# Substitutions in a minibinder against an Smr domain-containing protein

The target is an Smr domain-containing protein, or one domain of it.

Target sequence: MLSLDLHPIFRNNRDIELALRQFLFRANHSGERVVEIIPGKGSGRLKARVLAFLDQKHIRRLYVRREVDAGNTGRILIYFQ

Starting binder sequence: SRQVLKNMVTLVMSASNPEDMVKDLIELMGILSPSERKQLIKEFPDLLKAVAKAAKAVNITEEQKKKLRKLLKGNPEFAKKVLQ

Computed backbone of the complex, before any changes:
């Protein structure tokens, strides 16, 4: 499963949006049915930022649904099928 | 497929500023096969026009220029527009 771990990037906020877009390029090109984003630990601010990014109209049309893993504090699953 | 390319074009066109749009195109072209690059350039001229405008609005680095020259080697008119 294709995975983006934002923990290393979280210390450099300027690149978060770029990393998210480039991950979606790779996910879309890979043909993967499901991918994951791991926003890392913290107050939930990065997780909220990722969810807000995914909820933008032009982004939302690229996937079928998203799921926050209730048993894991950071994992967001994105389903393309 | 064309739908996959269209999705990627939508992402590049949605960049919040000209610098990010140029970075997105470079990343996209690097992921694509040579045949996919040719298809992108042929079928999505509005993207290429938008990126050329963005490239004029920012001072792209020599490193970015070098990457673009290599990635656009088969498409000299577009390379000229973006790199001028």
């Amino acid at each position: 499963m294709l995975s983006l771990d934002l923990h290393p990037i979280f210390r450099n906020n300027r690149d978060i949006e770029l990393a998210l877009r480039q991950f979606l390029f790779r996910a879309n090109h890979s043909g993967e049915r499901v991918v994951e984003i791991i926003p890392g630990k913290g107050s939930g601010r990065l997780k909220a930022r990722v969810l807000a990014f995914l909820d933008q109209k032009h982004i939302r049309r690229l996937y079928v649904r998203r799921e926050v893993d209730a048993g894991n504090t950071g994992r967001i699953l994105i389903y393309f099928q | 497929s064309r739908q996959v390319l269209k999705n990627m074009v939508t992402l590049v066109m949605s960049a919040s500023n000209p610098e990010d749009m140029v970075k997105d195109l470079i990343e996209l072209m690097g992921i694509l096969s040579p045949s996919e690059r040719k298809q992108l350039i042929k079928e999505f001229p509005d993207l290429l026009k938008a990126v050329a405008k963005a490239a004029k609005a920012v001072n792209i680095t020599e490193e970015q220029k070098k990457k673009l020259r290599k990635l656009l080697k088969g498409n000299p008119e577009f390379a000229k527009k973006v790199l001028q």

All structures and outcomes here are computational predictions of how each sequence change affects the interface, and none has been measured.

## 1. L32R

With L32R, the modelled interface deteriorates. Binder L32 lies in a loop and only grazes target H29, yet the arginine variant cannot be placed reliably on the target. So faint a contact does not explain the loss, although a long, charged side chain may fit this loop poorly. The starting design remains the current lead.

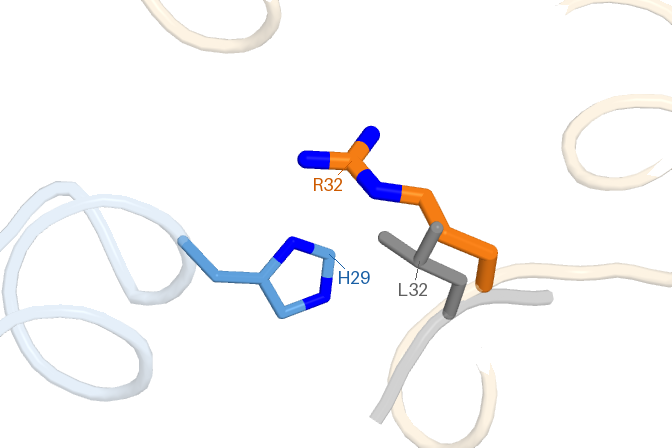
L32R is shown near target H29, with the old side chain in gray, the new one in orange and target residues in blue. Here and below, any dashes link polar atoms that lie close in one sampled model; only those that persist from model to model count as bonds in the text.

## 2. K23E and D24E

Combining K23E and D24E makes the modelled interface deteriorate. On binder helix 2, K23 rests against target L18, while D24 lies against target R21 and F25 and forms a salt bridge with R21. The variant has no dependable binding geometry. Either the charge reversal or the longer acid could be responsible, and neither is kept.

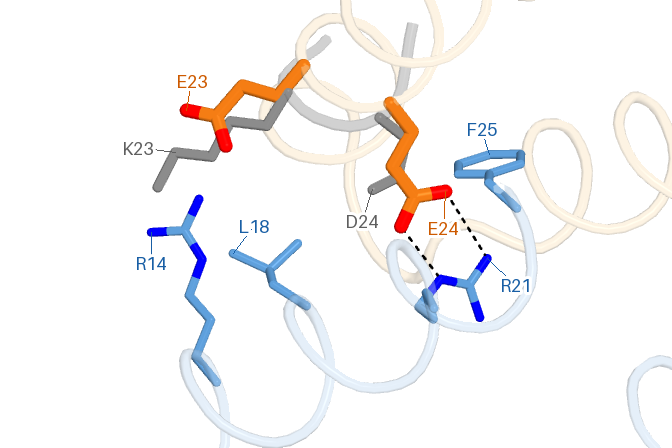
K23E and D24E are shown with target R14, L18, R21 and F25.

## 3. N7L

N7L causes the modelled interface to deteriorate. Binder N7, on helix 1, hydrogen-bonds to target N28 and also touches target L62. Leucine is similar in size but lacks the amide needed for that bond, which may be why the variant's position on the target becomes uncertain. N7 stays.

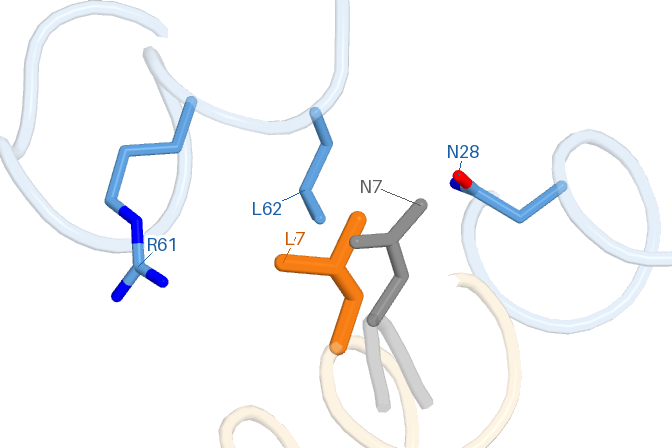
N7L is shown with target N28, R61 and L62.

## 4. V12L

With V12L, the modelled interface improves greatly. On binder helix 1, V12 sits against target F25, whereas leucine only brushes it. The gains lie on helix 2: binder D20 meets target L18, binder D24 hydrogen-bonds to target Q22, and binder L28 reaches F25.

Meanwhile, binder S14 loses its hydrogen bond to target H58, D24 its close packing with target R21, and binder E27 its contact with F25. The larger side chain may help indirectly by adjusting how the helices sit. This variant becomes the current lead.

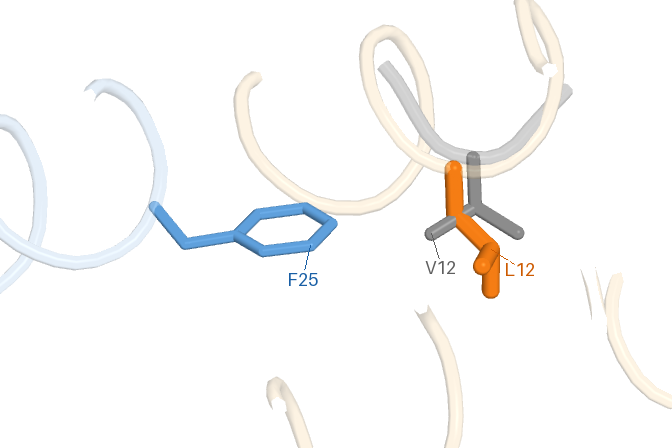
V12L is shown beside target F25.

## 5. E36H

The modelled interface deteriorates under E36H. Binder E36, on helix 3, hydrogen-bonds to target H29, while histidine holds no consistent contact with the target. The shorter, largely neutral ring probably cannot stand in for the carboxylate, and E36 is retained.

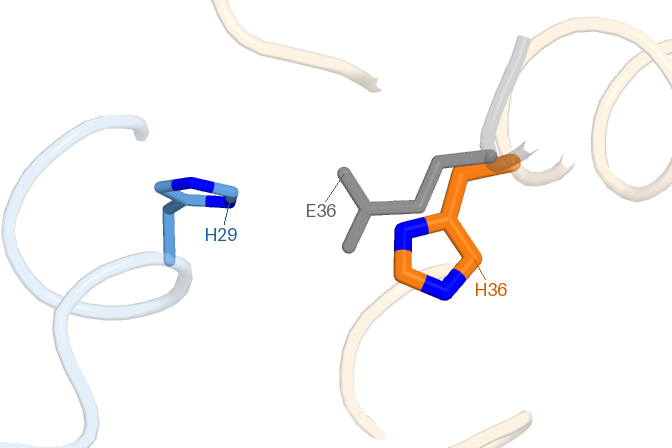
E36H is shown near target H29.

## 6. L28H

Introducing L28H makes the modelled interface deteriorate. Binder L28, on helix 2, lies against target F25, and histidine keeps that contact while adding target Q22. Elsewhere, binder V4 gains target F25 and H29 and binder L11 gains target R21, but binder M8 loses H29 and binder D24 loses F25. A polar ring may suit this hydrophobic patch less well, despite the new contacts. L28 stays.

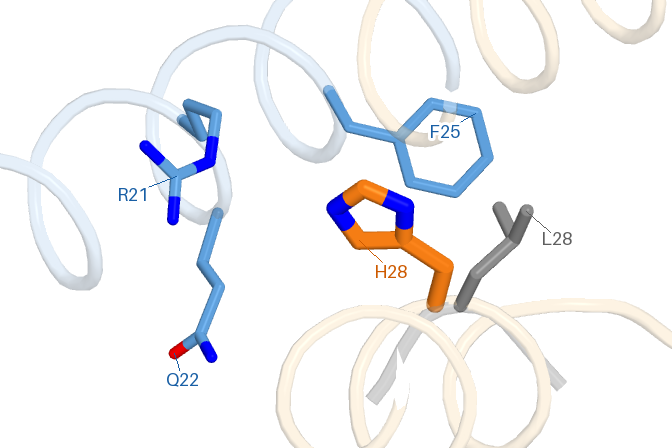
L28H is shown with target R21, Q22 and F25.

## 7. E36G

For E36G, the modelled interface deteriorates. Glycine has no side chain to replace the hydrogen bond from binder E36 to target H29, and it makes no lasting target contact. Its flexibility may also loosen helix 3. The current lead is unchanged.

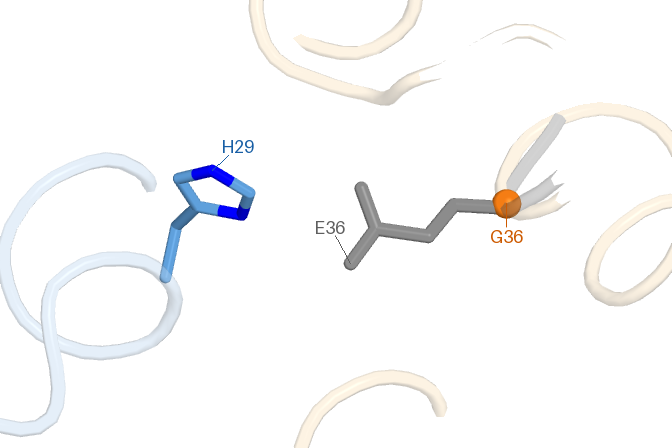
E36G is shown near target H29.

## 8. D20E and E27Q

When D20E and E27Q are combined, the modelled interface deteriorates sharply. Binder D20 forms salt bridges with target R14 and R21 and touches target L18. Further along helix 2, binder E27 pairs with target R26 and touches target Q22. Lengthening one acid and neutralizing the other could disturb these charge pairs, but the variant has no reliable placement and the two effects cannot be separated. Both are discarded.

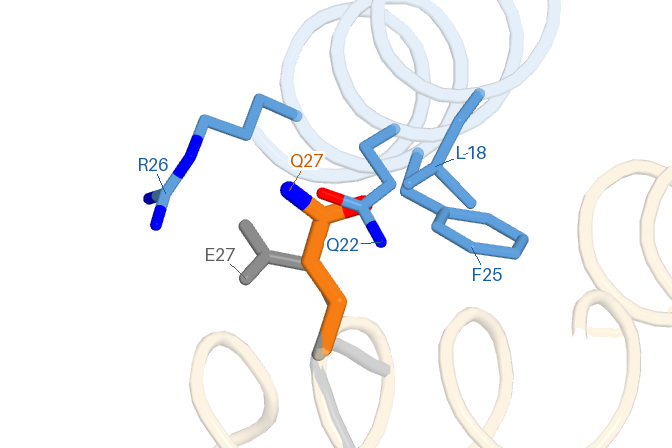
E27Q is shown with target L18, Q22, F25 and R26, with the variant superimposed on the earlier design's pose.

## 9. I31V

I31V leads the modelled interface to deteriorate. At this position on binder helix 2, isoleucine and valine both contact target F25, R26 and H29, so the partners alone do not explain the result. Valine is a carbon smaller and may fill the space less completely. I31 is kept.

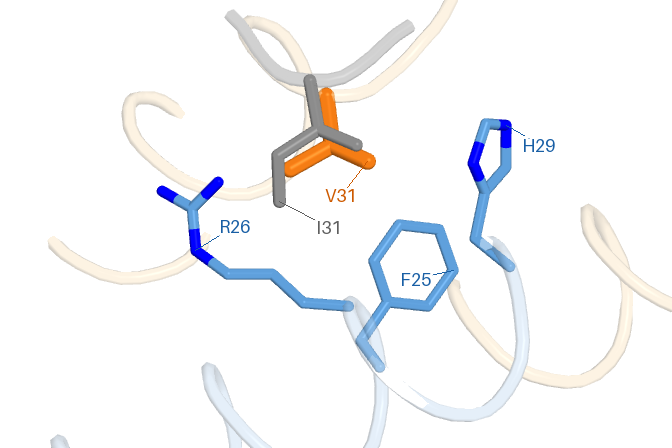
I31V is shown with target F25, R26 and H29.

## 10. A15E and E19D

With A15E and E19D together, the modelled interface deteriorates. Binder A15, in a loop, scarcely reaches target R21, whereas glutamate lies against it and forms a salt bridge. On helix 2, shortening binder E19 reduces its salt bridge with target R14 to a glancing contact. Binder V4 also gains contact with target N28, and binder S14 regains its hydrogen bond to target H58. Losing the R14 pairing may outweigh these gains, but neither substitution is tested alone. Both are dropped.

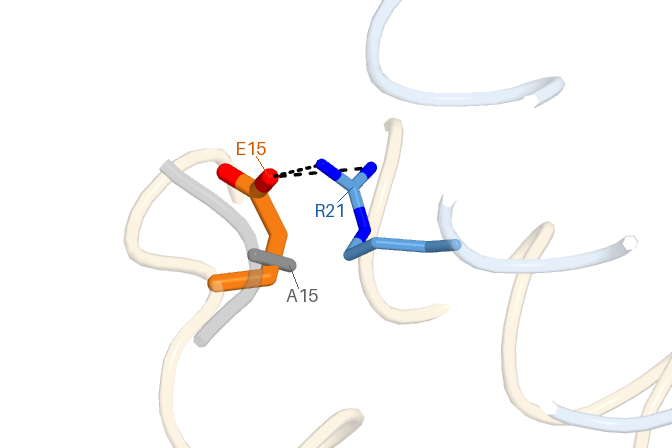
A15E is shown beside target R21.

## 11. N17E

N17E leaves the modelled interface essentially unchanged. Binder N17, in a loop, hydrogen-bonds to target R14, while glutamate hardly touches that arginine despite their opposite charges. Binder D20 also loses its salt bridge with target R21. Either these interactions are individually dispensable or the added charge compensates for them. The current lead stands.

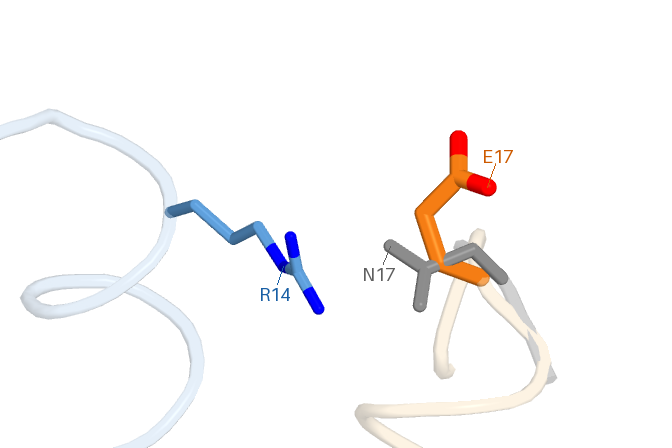
N17E is shown near target R14.

## 12. L12M

The modelled interface holds steady with L12M. Methionine lies more fully against target F25 than binder L12 does, and binder E27 regains contact with that ring as binder L28 loses it. Both of these larger hydrophobic side chains appear to suit position 12, with the packing merely redistributed. L12 is retained.

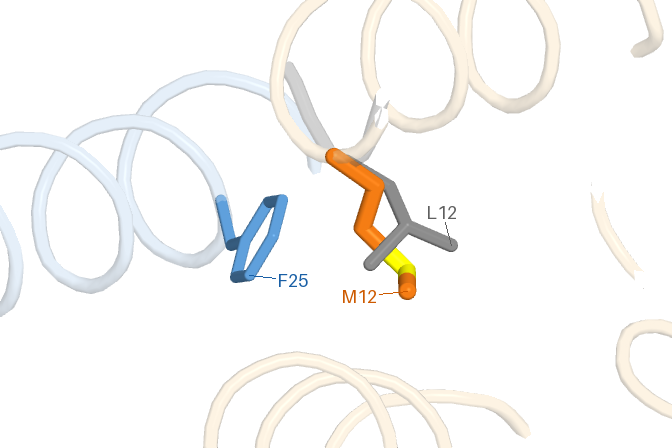
L12M is shown beside target F25.

## 13. E36M

With E36M, the modelled interface deteriorates. Methionine roughly matches the length of binder E36, but the hydrogen bond to target H29 gives way to a marginal contact. Histidine, glycine and methionine all lose this bond, which suggests that the carboxylate matters beyond its reach alone. E36 stays.

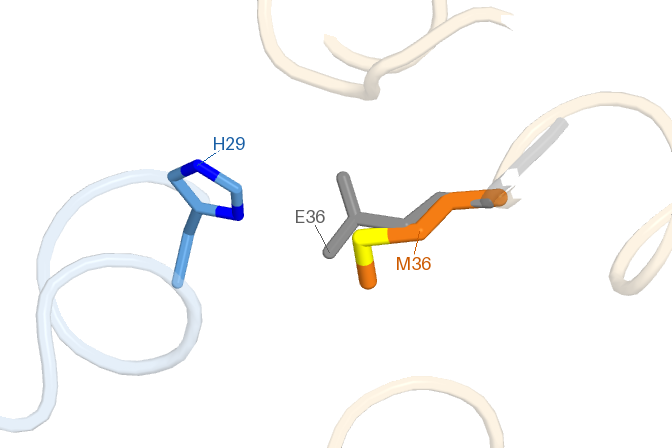
E36M is shown near target H29.

## 14. L11I

L11I improves the modelled interface. Binder L11, on helix 1, sits against the hydrophobic patch of target L24, F25 and L62. Isoleucine keeps these partners and adds target R21, while binder L12 settles against F25. The two side chains have the same volume, so the gain probably comes from the shape of the earlier branch. The variant, carrying V12L and L11I, becomes the current lead.

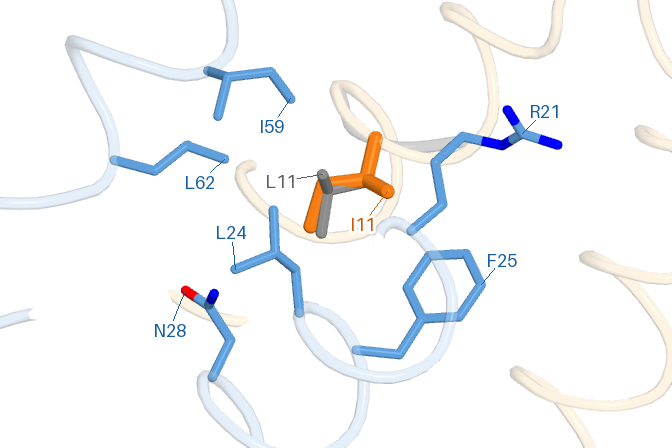
L11I is shown with target R21, L24, F25, N28, I59 and L62.

## 15. L32Q

Under L32Q, the modelled interface deteriorates severely. Binder L32 has only a faint contact with target H29, yet glutamine, like arginine, leaves the complex without a trustworthy arrangement. Target contacts do not account for this. The leucine may instead support the binder's own fold in a way these polar replacements cannot, and it is kept.

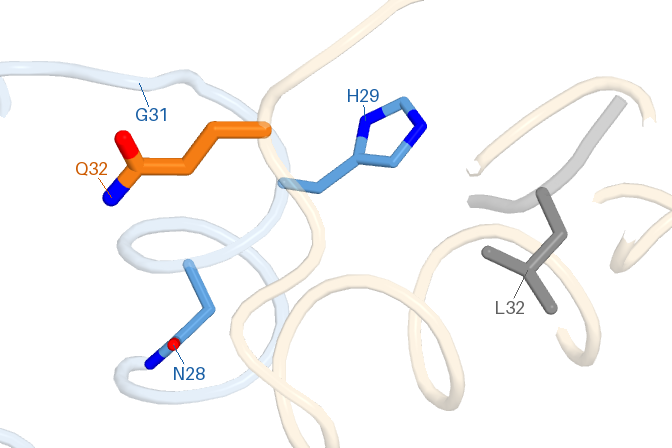
L32Q is shown with target N28, H29 and G31, with the variant superimposed on the earlier design's pose.

## 16. D24S

D24S makes little difference to the modelled interface. Binder D24 forms a salt bridge with target R21, hydrogen-bonds to target Q22 and touches target F25. Serine hydrogen-bonds to R21 and still touches F25, but loses the Q22 bond.

Elsewhere, binder N7 and T10 gain packing with target N28 and H58, respectively. Binder E27 loses its salt bridge with target R26, and binder D20 approaches the like-charged target E17. These changes seem to balance, suggesting that a small polar residue can suffice. The current lead keeps D24.

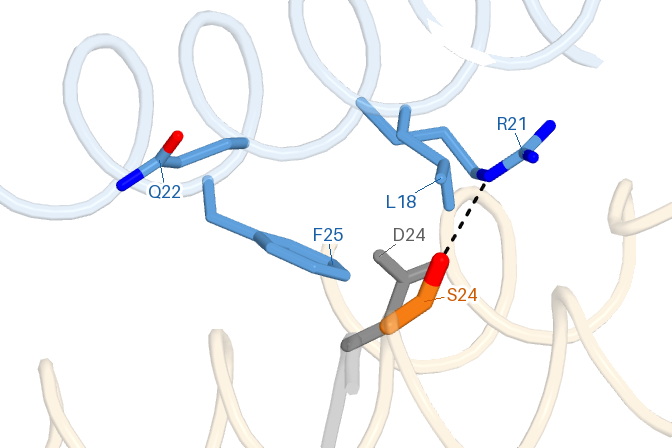
D24S is shown with target L18, R21, Q22 and F25.

## 17. T10I and E27D

Pairing T10I with E27D improves the modelled interface. On helix 1, binder T10 only skims target H58 and R61, whereas isoleucine nestles against target H58 and L62. On helix 2, binder D27 preserves the glutamate's contact with target Q22 and its salt bridge with target R26. The added hydrophobic packing is a plausible contributor, but neither substitution is isolated. Both are carried forward.

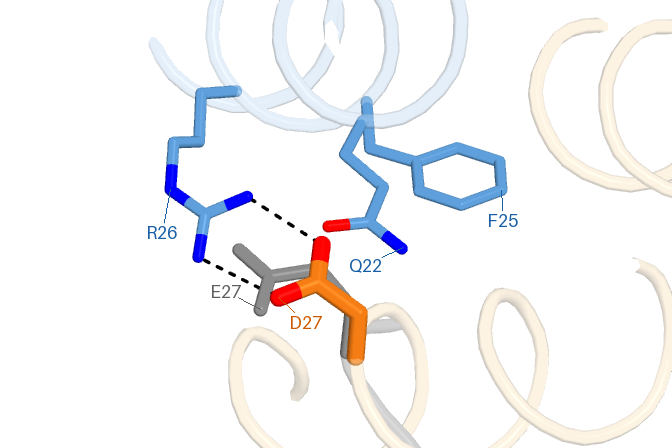
E27D is shown with target Q22, F25 and R26.

## The final design

The best design overall carries T10I, L11I, V12L and E27D. Its modelled interface is greatly improved over the start and is predicted with confidence.

Final binder sequence: SRQVLKNMVIILMSASNPEDMVKDLIDLMGILSPSERKQLIKEFPDLLKAVAKAAKAVNITEEQKKKLRKLLKGNPEFAKKVLQ

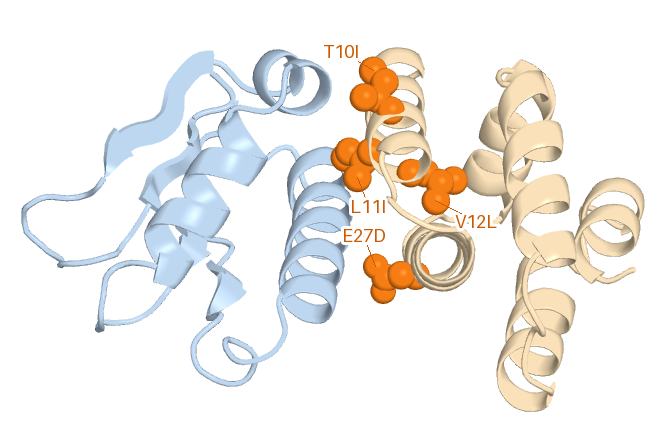
The whole final complex is shown with the target in pale blue, the binder in pale orange and the side chains that differ from the start as orange spheres.

## What the predictions favor for this target

The predictions favor hydrophobic coverage of target F25, which binder M8, I11, L12, L28 and I31 surround, extending toward target L24, H58 and L62 through binder I10 and I11. Shape and size both appear to matter. Isoleucine is preferred to leucine at binder position 11 and to valine at 31, while position 12 suits leucine or methionine.

Around this patch, the favored design sets acids against target arginines: binder E19 and D20 meet R14, binder D20 and D24 meet R21, and binder D27 meets R26. Position 24 also tolerates serine. Hydrogen bonds from binder N7 to target N28 and from binder E36 to target H29 appear worth preserving.

The predictions disfavor replacing those hydrogen-bonding side chains with nonpolar ones, and disfavor polar residues at binder L28 or L32, even though L32 hardly meets the target. Adding or lengthening acids near the arginines brings no predicted benefit in the variants tried, although most of that evidence comes from paired substitutions.